Designing a minibinder against a Flavobacteriaceae alpha/beta hydrolase

The target is an alpha/beta hydrolase from Flavobacteriaceae, or possibly one domain of it: MQLTIQKSKSLLSLIFLFLTFQVVAQDQNLTGSWEGTLTTQGVELPVIFNISKAEGGYSSTMDSPAQGATGIPMDETKVSGNEITILFQQSGIKYVAKLEGDKLQGTFYQAGLELPLKMTKVDK

The starting binder is: SAKEAVRKLRRAVRRVRREYRGKPRRERRRAVREAIREVIREAEDEGNEDAVSVLRLYAFFLFAGADQ

Backbone model:
């Protein structure tokens, strides 16, 4: 059977709803506070990303516990499937990670540095 | 070492923050940036490329906190 105009409109609506539903389901796993530690050349830098759902997508802030800084807003937080990308363009910072189980497995980029950064969700 | 360079950077930034307490935010931010550049420049002049890389990373976290 060939698609009719009504069947084509209904199919497009179901596809749109399905894609929207998948995005919402991923939100529940990605939101929250994620802790990890950047390590290079014997220096350790704890970092926290606080990821939340916002209108039209996601937003995030960064904490730097070693410096006592909290709530530093990130410029962009993008989610595509199980992958998250966080940008702070003023300093050329990018974090790209995949949600694998209950952990973010990713890479932190800054000014030519590429450092692995695994993060776990914390309760608070 | 990179750890010694980071300690030097932290001391320099703390000194500038105290010296510029009460100054306008723009002046404080500029002074912190200049202190960071000086420490990095010293590491570059010494040929300590490992320290330079770590200093650049740490400097971002220090500068982001300077507005607190």
């Amino acid at each position: 059977m060939q698609l009719t105009i009504q069947k084509s409109k209904s199919l497009l609506s179901l596809i749109f709803l399905f894609l929207t539903f998948q995005v919402v389901a991923q939100d529940q796993n990605l939101t929250g506070s994620w802790e990890g530690t950047l390590t290079t050349q014997g220096v350790e830098l704890p970092v926290i990303f606080n990821i939340s759902k916002a209108e039209g997508g996601y937003s995030s802030t960064m904490d730097s516990p070693a410096q006592g800084a909290t709530g530093i807003p990130m410029d962009e937080t993008k989610v595509s499937g199980n992958e998250i990308t966080i940008l702070f363009q003023q300093s050329g910072i990018k974090y790209v990670a995949k949600l694998e189980g209950d952990k973010l497995q990713g890479t932190f980029y800054q000014a030519g540095l590429e450092l692995p950064l695994k993060m776990t969700k914390v309760d608070k | 070492s990179a750890k010694e360079a980071v300690r030097k950077l932290r001391r320099a930034v703390r000194r500038v923050r105290r010296e510029y307490r009460g100054k306008p935010r723009r002046e404080r931010r500029r002074a912190v940036r200049e202190a960071i550049r000086e420490v990095i420049r010293e590491a570059e002049d010494e040929g300590n490329e490992d320290a330079v890389s770590v200093l650049r990373l740490y400097a971002f976290f220090l500068f982001a906190g300077a507005d607190q």

None of these binders has been made or assayed, so all structures and effects on binding are computed predictions.

The starting design, our first baseline, has no reliable placement on the target, so its K3 and F60 have no known partners. What happens if the binder changes K to E at position 3 and F to Q at position 60?

Prediction: The pair is expected to reduce affinity and is dropped. The variant has no reliable placement either, so contacts cannot explain the difference.

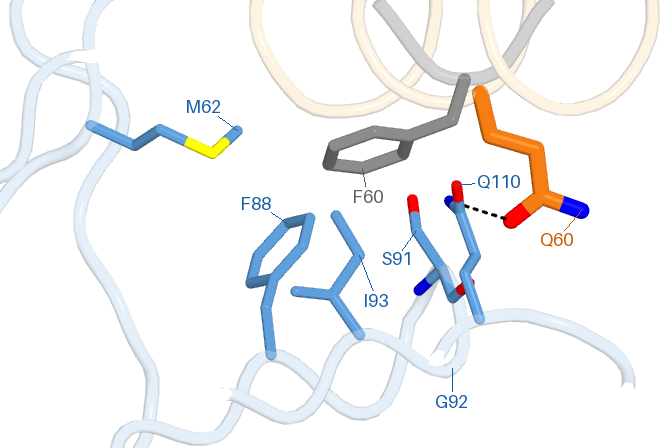
F to Q at position 60 near target M62, F88, S91 and Q110, with the old side chain gray, the new one orange and target residues blue. Each close-up shows one of several predicted models, with close polar atoms joined by dashes; only those that persist from model to model count as bonds in the text.

How does the binder fare with Y to F at position 58 and F to L at position 60, two sites in its third helix with no established contacts?

Prediction: Predicted binding is weaker, and the baseline stays. Losing a hydroxyl and an aromatic ring leaves the docking uncertain, with no structural explanation to offer.

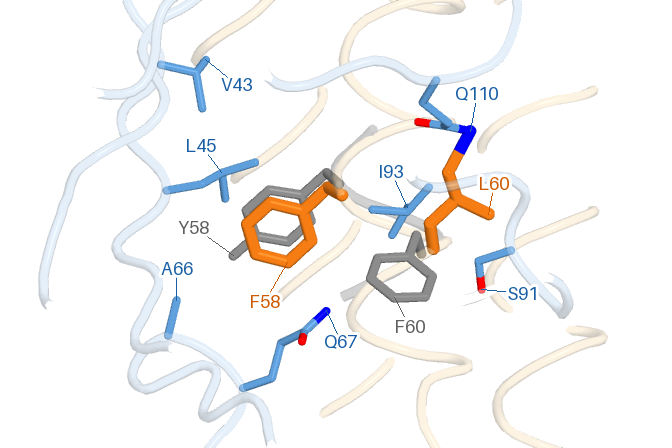
Y to F at position 58 and F to L at position 60, with target V43, L45, S91 and Q110.

Still without known contacts, what follows from A to F at position 51, R to K at position 56, F to Q at position 60 and A to L at position 64?

Prediction: The set is predicted to be advantageous and becomes the baseline. The third helix now docks. Binder L64 rests on target I72 and F88, while Q60 hydrogen-bonds to target S91 and lies against Q110. Binder F51 and K56 only graze target Q41 and A111, respectively. Leucine plausibly supplies a hydrophobic anchor, but no single change can take the credit.

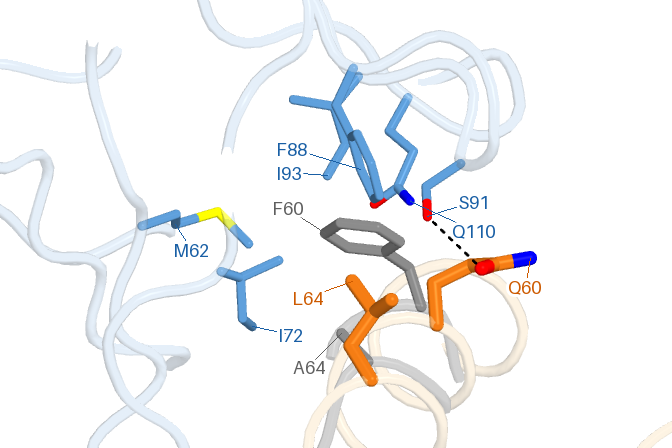
F to Q at position 60 and A to L at position 64, with target I72, F88, S91 and Q110.

Binder V54 sits against target T40, Q41 and V43. What does V to T at position 54 do?

Prediction: It is predicted to strengthen binding greatly and is carried forward. T54 still touches target T40 and V43 and adds a hydrogen bond to T40. Threonine has nearly the shape of valine, so it probably keeps the fit while offering a hydroxyl to a polar neighbor.

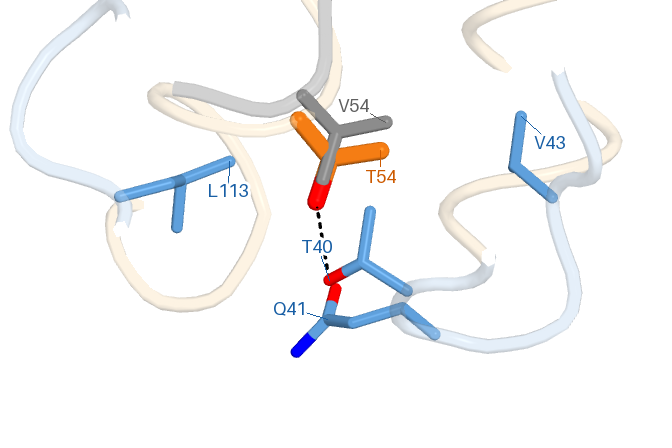
V to T at position 54, with target T40, Q41 and V43.

Binder F51 brushes target Q41, T54 bonds to T40, L62 brushes Q67, and F61 nestles among L45, V47, M62, S64, Q67 and F108. What comes of F to Y at position 51, T to L at position 54, F to I at position 61 and L to K at position 62?

Prediction: The modelled interface deteriorates, and the set is discarded. The binder docks differently: Y51 meets target Q90, L54 moves to the patch around I72 and F88, and I61 and K62 lie by L113. Giving up both the hydroxyl and the ring at position 61 may remove what held the earlier arrangement.

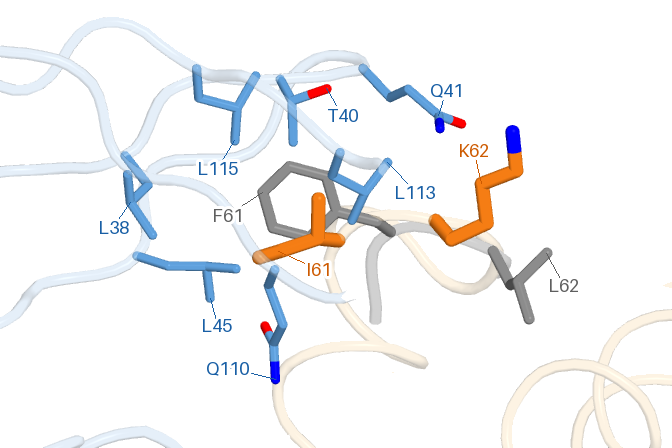
F to I at position 61 and L to K at position 62, with the baseline binder overlaid on the variant's pose near target T40, L45, L113 and L115.

Binder Q60 touches target S91 and Q110, and L64 touches I72 and F88. What is the effect of Q to S at position 60 with L to F at position 64?

Prediction: Predicted binding is much weaker, so neither is kept. S60 hydrogen-bonds to target Q110 but loses S91, while F64 keeps the leucine's partners and adds target M62. Serine may be too short or phenylalanine too bulky; the trial cannot separate them.

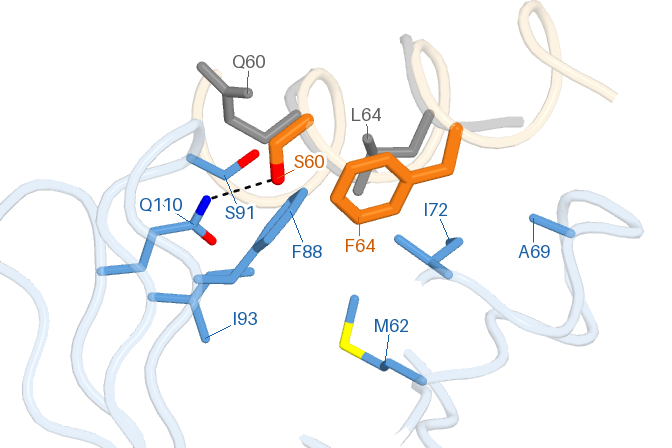
Q to S at position 60 and L to F at position 64, with target M62, I72, F88 and Q110.

Binder F61 occupies the pocket where hydrophobic target L45, V47, M62 and F108 meet polar S64 and Q67. How does F to Q at position 61 turn out?

Prediction: It is predicted to be severely damaging and is set aside. The binder no longer has a dependable pose. A flexible amide probably cannot fill the pocket as a rigid, flat ring does.

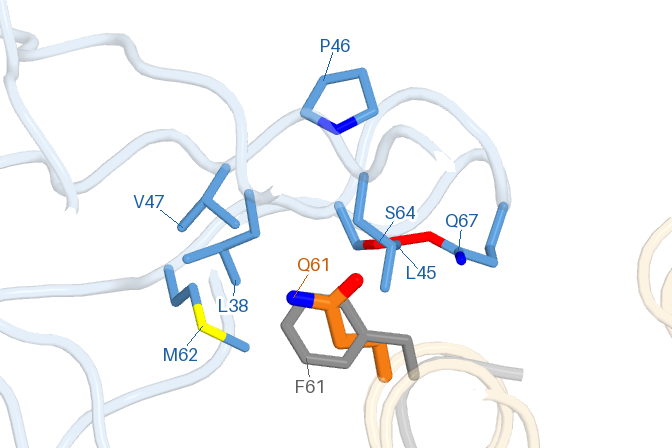
F to Q at position 61, with target L45, V47, M62, S64 and Q67.

With the baseline's F61 in that same pocket, what about F to H at position 61?

Prediction: This change is expected to enhance affinity and joins the baseline. H61 gives up target V47 and F108, keeps L45, M62, S64 and Q67, and hydrogen-bonds to S64 and Q110. Binder R10 gains bonds to target Q67 and the A66 backbone, and Q60 trades S91 for a bond to Q110. Since glutamine fares poorly here, the likely advantage is polarity carried on a ring.

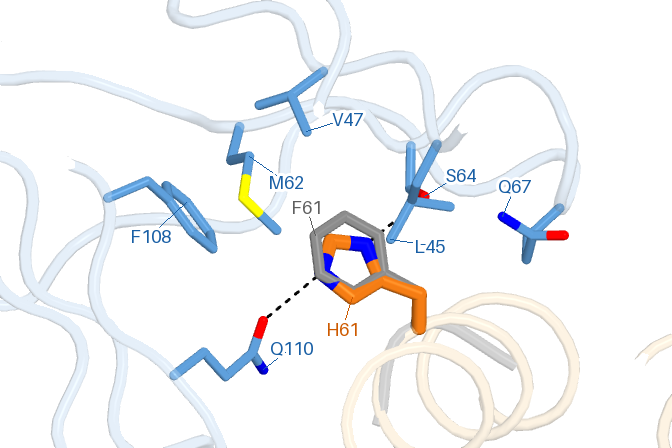
F to H at position 61, with target L45, M62, S64, Q67 and Q110.

Binder S53 lies on target L113, and L57 fits among L45, Q110 and L113. Where do S to K at position 53 and L to F at position 57 lead?

Prediction: Together they are predicted to weaken binding sharply, and the baseline stands. The placement becomes uncertain. Both side chains grow beside target L113, so crowding is plausible, though either could be responsible.

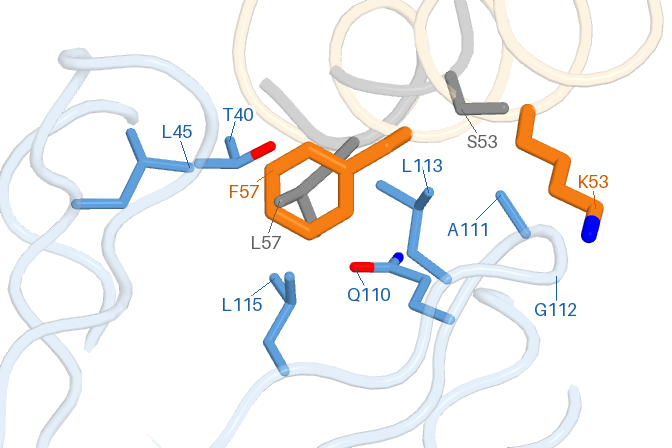
S to K at position 53 and L to F at position 57, with target L45, Q110 and L113.

Binder T54 bonds to target T40, L62 touches Q67, L64 touches I72, and the loop residue Q68 touches A69 and bonds to the T70 backbone. What results from T to L at position 54, L to S at position 62, L to N at position 64 and Q to N at position 68?

Prediction: The modelled interface deteriorates badly, and none is retained. No trustworthy pose remains. The set removes a bonding hydroxyl, makes hydrophobic contacts polar and shortens the loop's amide, and any of these could contribute.

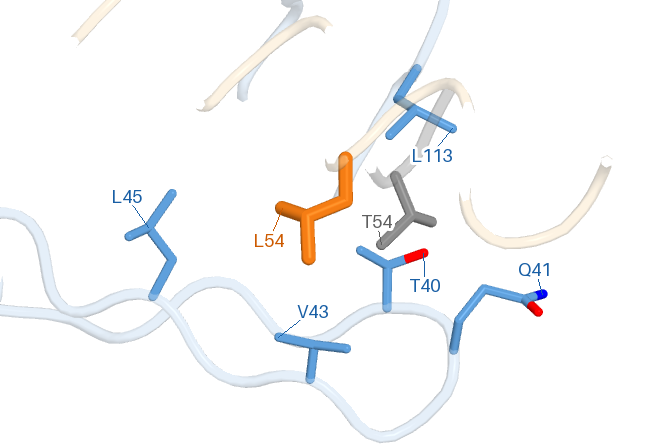
T to L at position 54, with the variant overlaid on the baseline's pose near target T40, Q41 and V43.

Binder Q60 leans on target Q110 and hydrogen-bonds to it. What if the starting residue returns, with Q to F at position 60?

Prediction: The reversal is expected to reduce affinity greatly and is not adopted. F60 touches target M62, F88, S91, I93 and Q110, but the binder shifts. It gains bonds to target Q41 and A111 while losing those from its R10 and from T54 to target T40. The ring seems to win its own contacts at the expense of others.

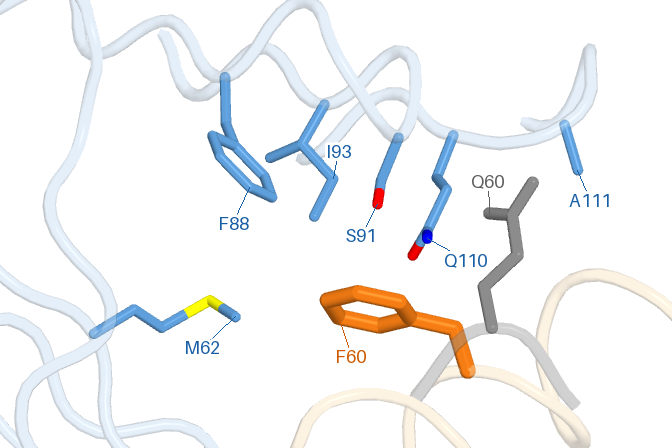
Q to F at position 60, with target M62, F88, S91, I93 and Q110.

Binder A5 has no lasting target contact, and G65 only skims target Q67 and A69. How do A to L at position 5 and G to A at position 65 affect the complex?

Prediction: Predicted binding is stronger, and both enter the baseline. A65 settles against target Q67 and A69, while L5 makes no persistent contact. Target Q41 gains hydrogen bonds from binder T54 and the D50 backbone, plus closer contact with F51. Alanine may fill a small gap and steady the helix, though a contribution from L5 cannot be excluded.

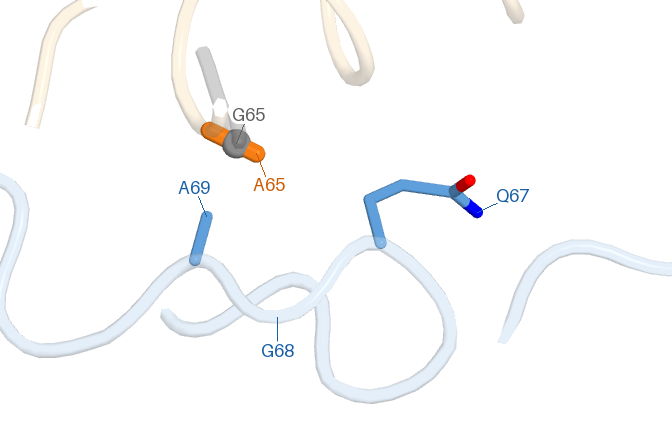
G to A at position 65, with target Q67, G68 and A69.

Binder R10 bonds to target Q67, R17 grazes it, E34 has no regular partner, and S53 rests on target L113. What happens with R to K at positions 10 and 17, E to R at position 34 and S to P at position 53?

Prediction: The set is predicted to be tolerated, with about equal binding, and the baseline is unchanged. K10 only brushes target Q67, K17 and R34 make no sustained contact, and binder K3 picks up target G42. P53 still touches target L113, perhaps because proline is compact and can fit near the start of a helix.

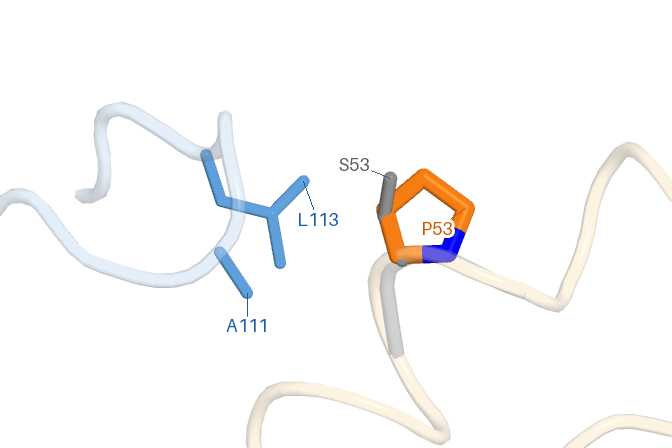
S to P at position 53, with target A111 and L113.

Binder F51 touches target Q41, and Y58 lies along V43, E44 and L45, bonding to the E44 and L45 backbone. Binder Q60 bonds to target Q110, and H61 to S64 and Q110. What is the outcome of F to L at position 51, Y to L at position 58, Q to N at position 60 and H to L at position 61?

Prediction: The combination is predicted to be highly damaging and is dropped. L58 leaves the strand for target Q67, L61 touches S64 and Q67 without bonding, and L51 and N60 make only glancing contacts. Leucine side chains cannot hydrogen-bond, which probably matters, but the blame cannot be divided.

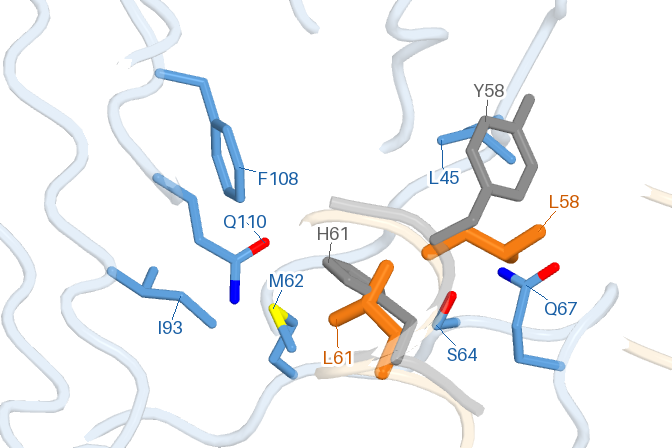
Y to L at position 58 and H to L at position 61, with target L45, M62, S64, Q67 and Q110.

Binder L64 covers target I72 and F88. What does L to E at position 64 bring?

Prediction: It is predicted to weaken binding greatly, so leucine stays. E64 keeps both neighbors and even hydrogen-bonds to target S91. That bond probably cannot repay the cost of pulling a charged group out of water and onto a hydrophobic patch.

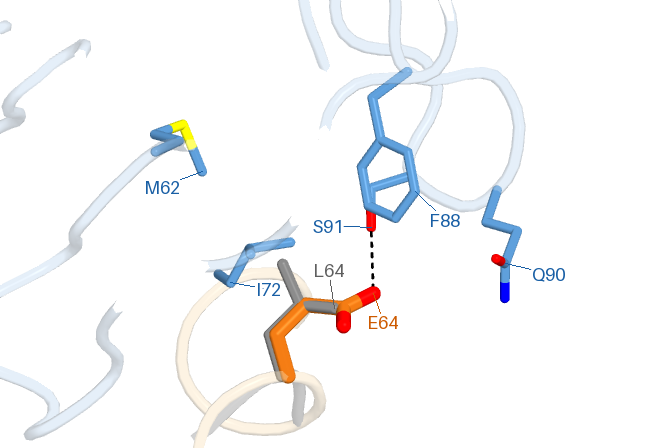
L to E at position 64, with target I72, F88 and S91.

Binder R10 reaches from the first helix to hydrogen-bond with target Q67. How does R to K at position 10 fare alone?

Prediction: Predicted affinity is essentially unchanged, and the baseline keeps arginine. Again K10 just grazes target Q67 while binder K3 meets target G42. The arginine's bond appears dispensable, or the new contact offsets its loss.

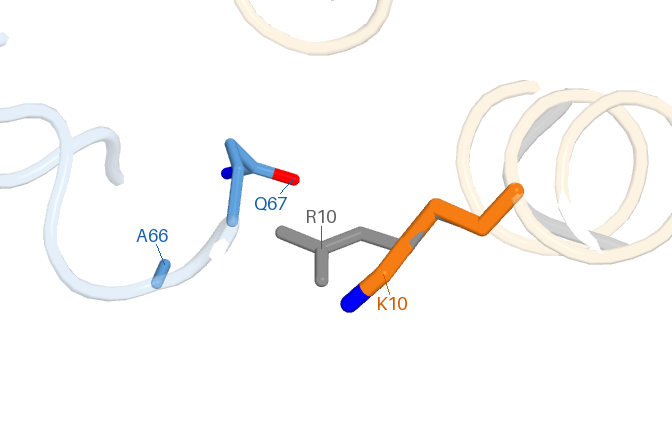
R to K at position 10, with target A66 and Q67.

Binder Q60 bonds to target Q110, and A65 tucks against Q67 and A69. What follows from Q to Y at position 60 and A to H at position 65?

Prediction: Predicted binding is far weaker, and the pair is discarded. Y60 touches target Q110 without bonding, and H65 meets target G68 instead of the alanine's partners. Binder R10 loses its bond to target Q67, and Q68 loses target A69 and T70. The extra bulk may push this end of the helix away.

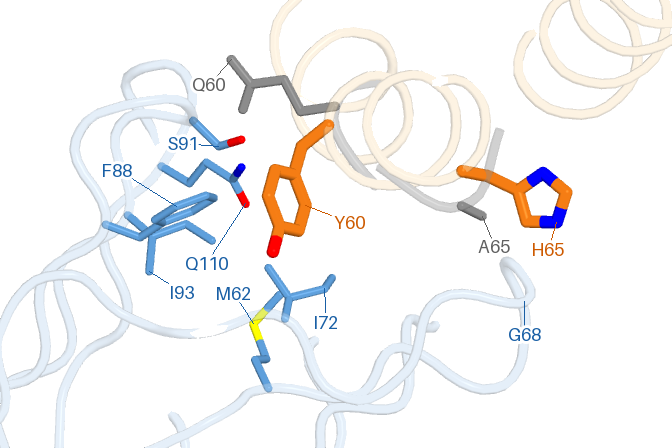
Q to Y at position 60 and A to H at position 65, with target G68, S91 and Q110.

Binder L57 sits among target L45, Q110 and L113. What does L to F at position 57 do by itself?

Prediction: It is expected to reduce affinity substantially and is not kept. F57 retains target L45 and Q110 but swaps L113 for L38, and binder Q60 loses its hold on target Q110. The ring probably crowds a space suited to leucine, which could also account for the earlier result with lysine at position 53.

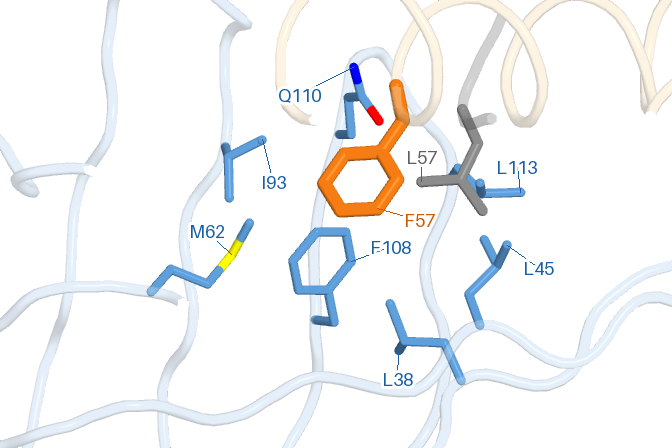
L to F at position 57, with target L38, L45, Q110 and L113.

The best design overall carries L5, F51, T54, K56, Q60, H61, L64 and A65. It has a well-defined modelled interface and far stronger predicted binding than the start. Its sequence is: SAKELVRKLRRAVRRVRREYRGKPRRERRRAVREAIREVIREAEDEGNEDFVSTLKLYAQHLFLAADQ

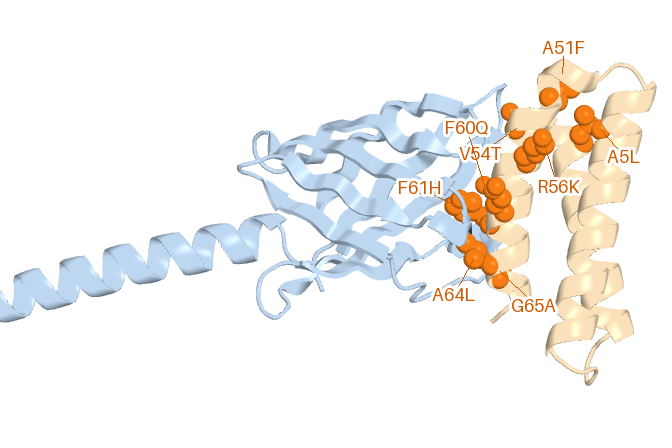
The whole final complex, with the target pale blue, the binder pale orange and side chains that differ from the start as orange spheres.

The predictions favor a binder that lays its third helix on the target with hydrophobic and polar groups matched site by site. They favor leucine at position 57, against target L45, Q110 and L113, and at position 64, against target I72 and F88. They favor a small hydroxyl-bearing side chain at position 54 for target T40 and Q41, glutamine at position 60 for Q110, and a polar ring at position 61 that touches L45 and M62 while bonding to S64 and Q110.

Less firmly, since they are never changed alone, the predictions support tyrosine at position 58 along the target's V43 to L45 strand and alanine at position 65 beside Q67 and A69. Binder F51, L62 and Q68 add flanking contacts, while position 10 accepts arginine or lysine. The predictions argue against phenylalanine at position 57 or 60, glutamine at position 61 and a negative charge at position 64, and they suggest that an added contact is worth little if it disturbs the fit of the rest of the helix.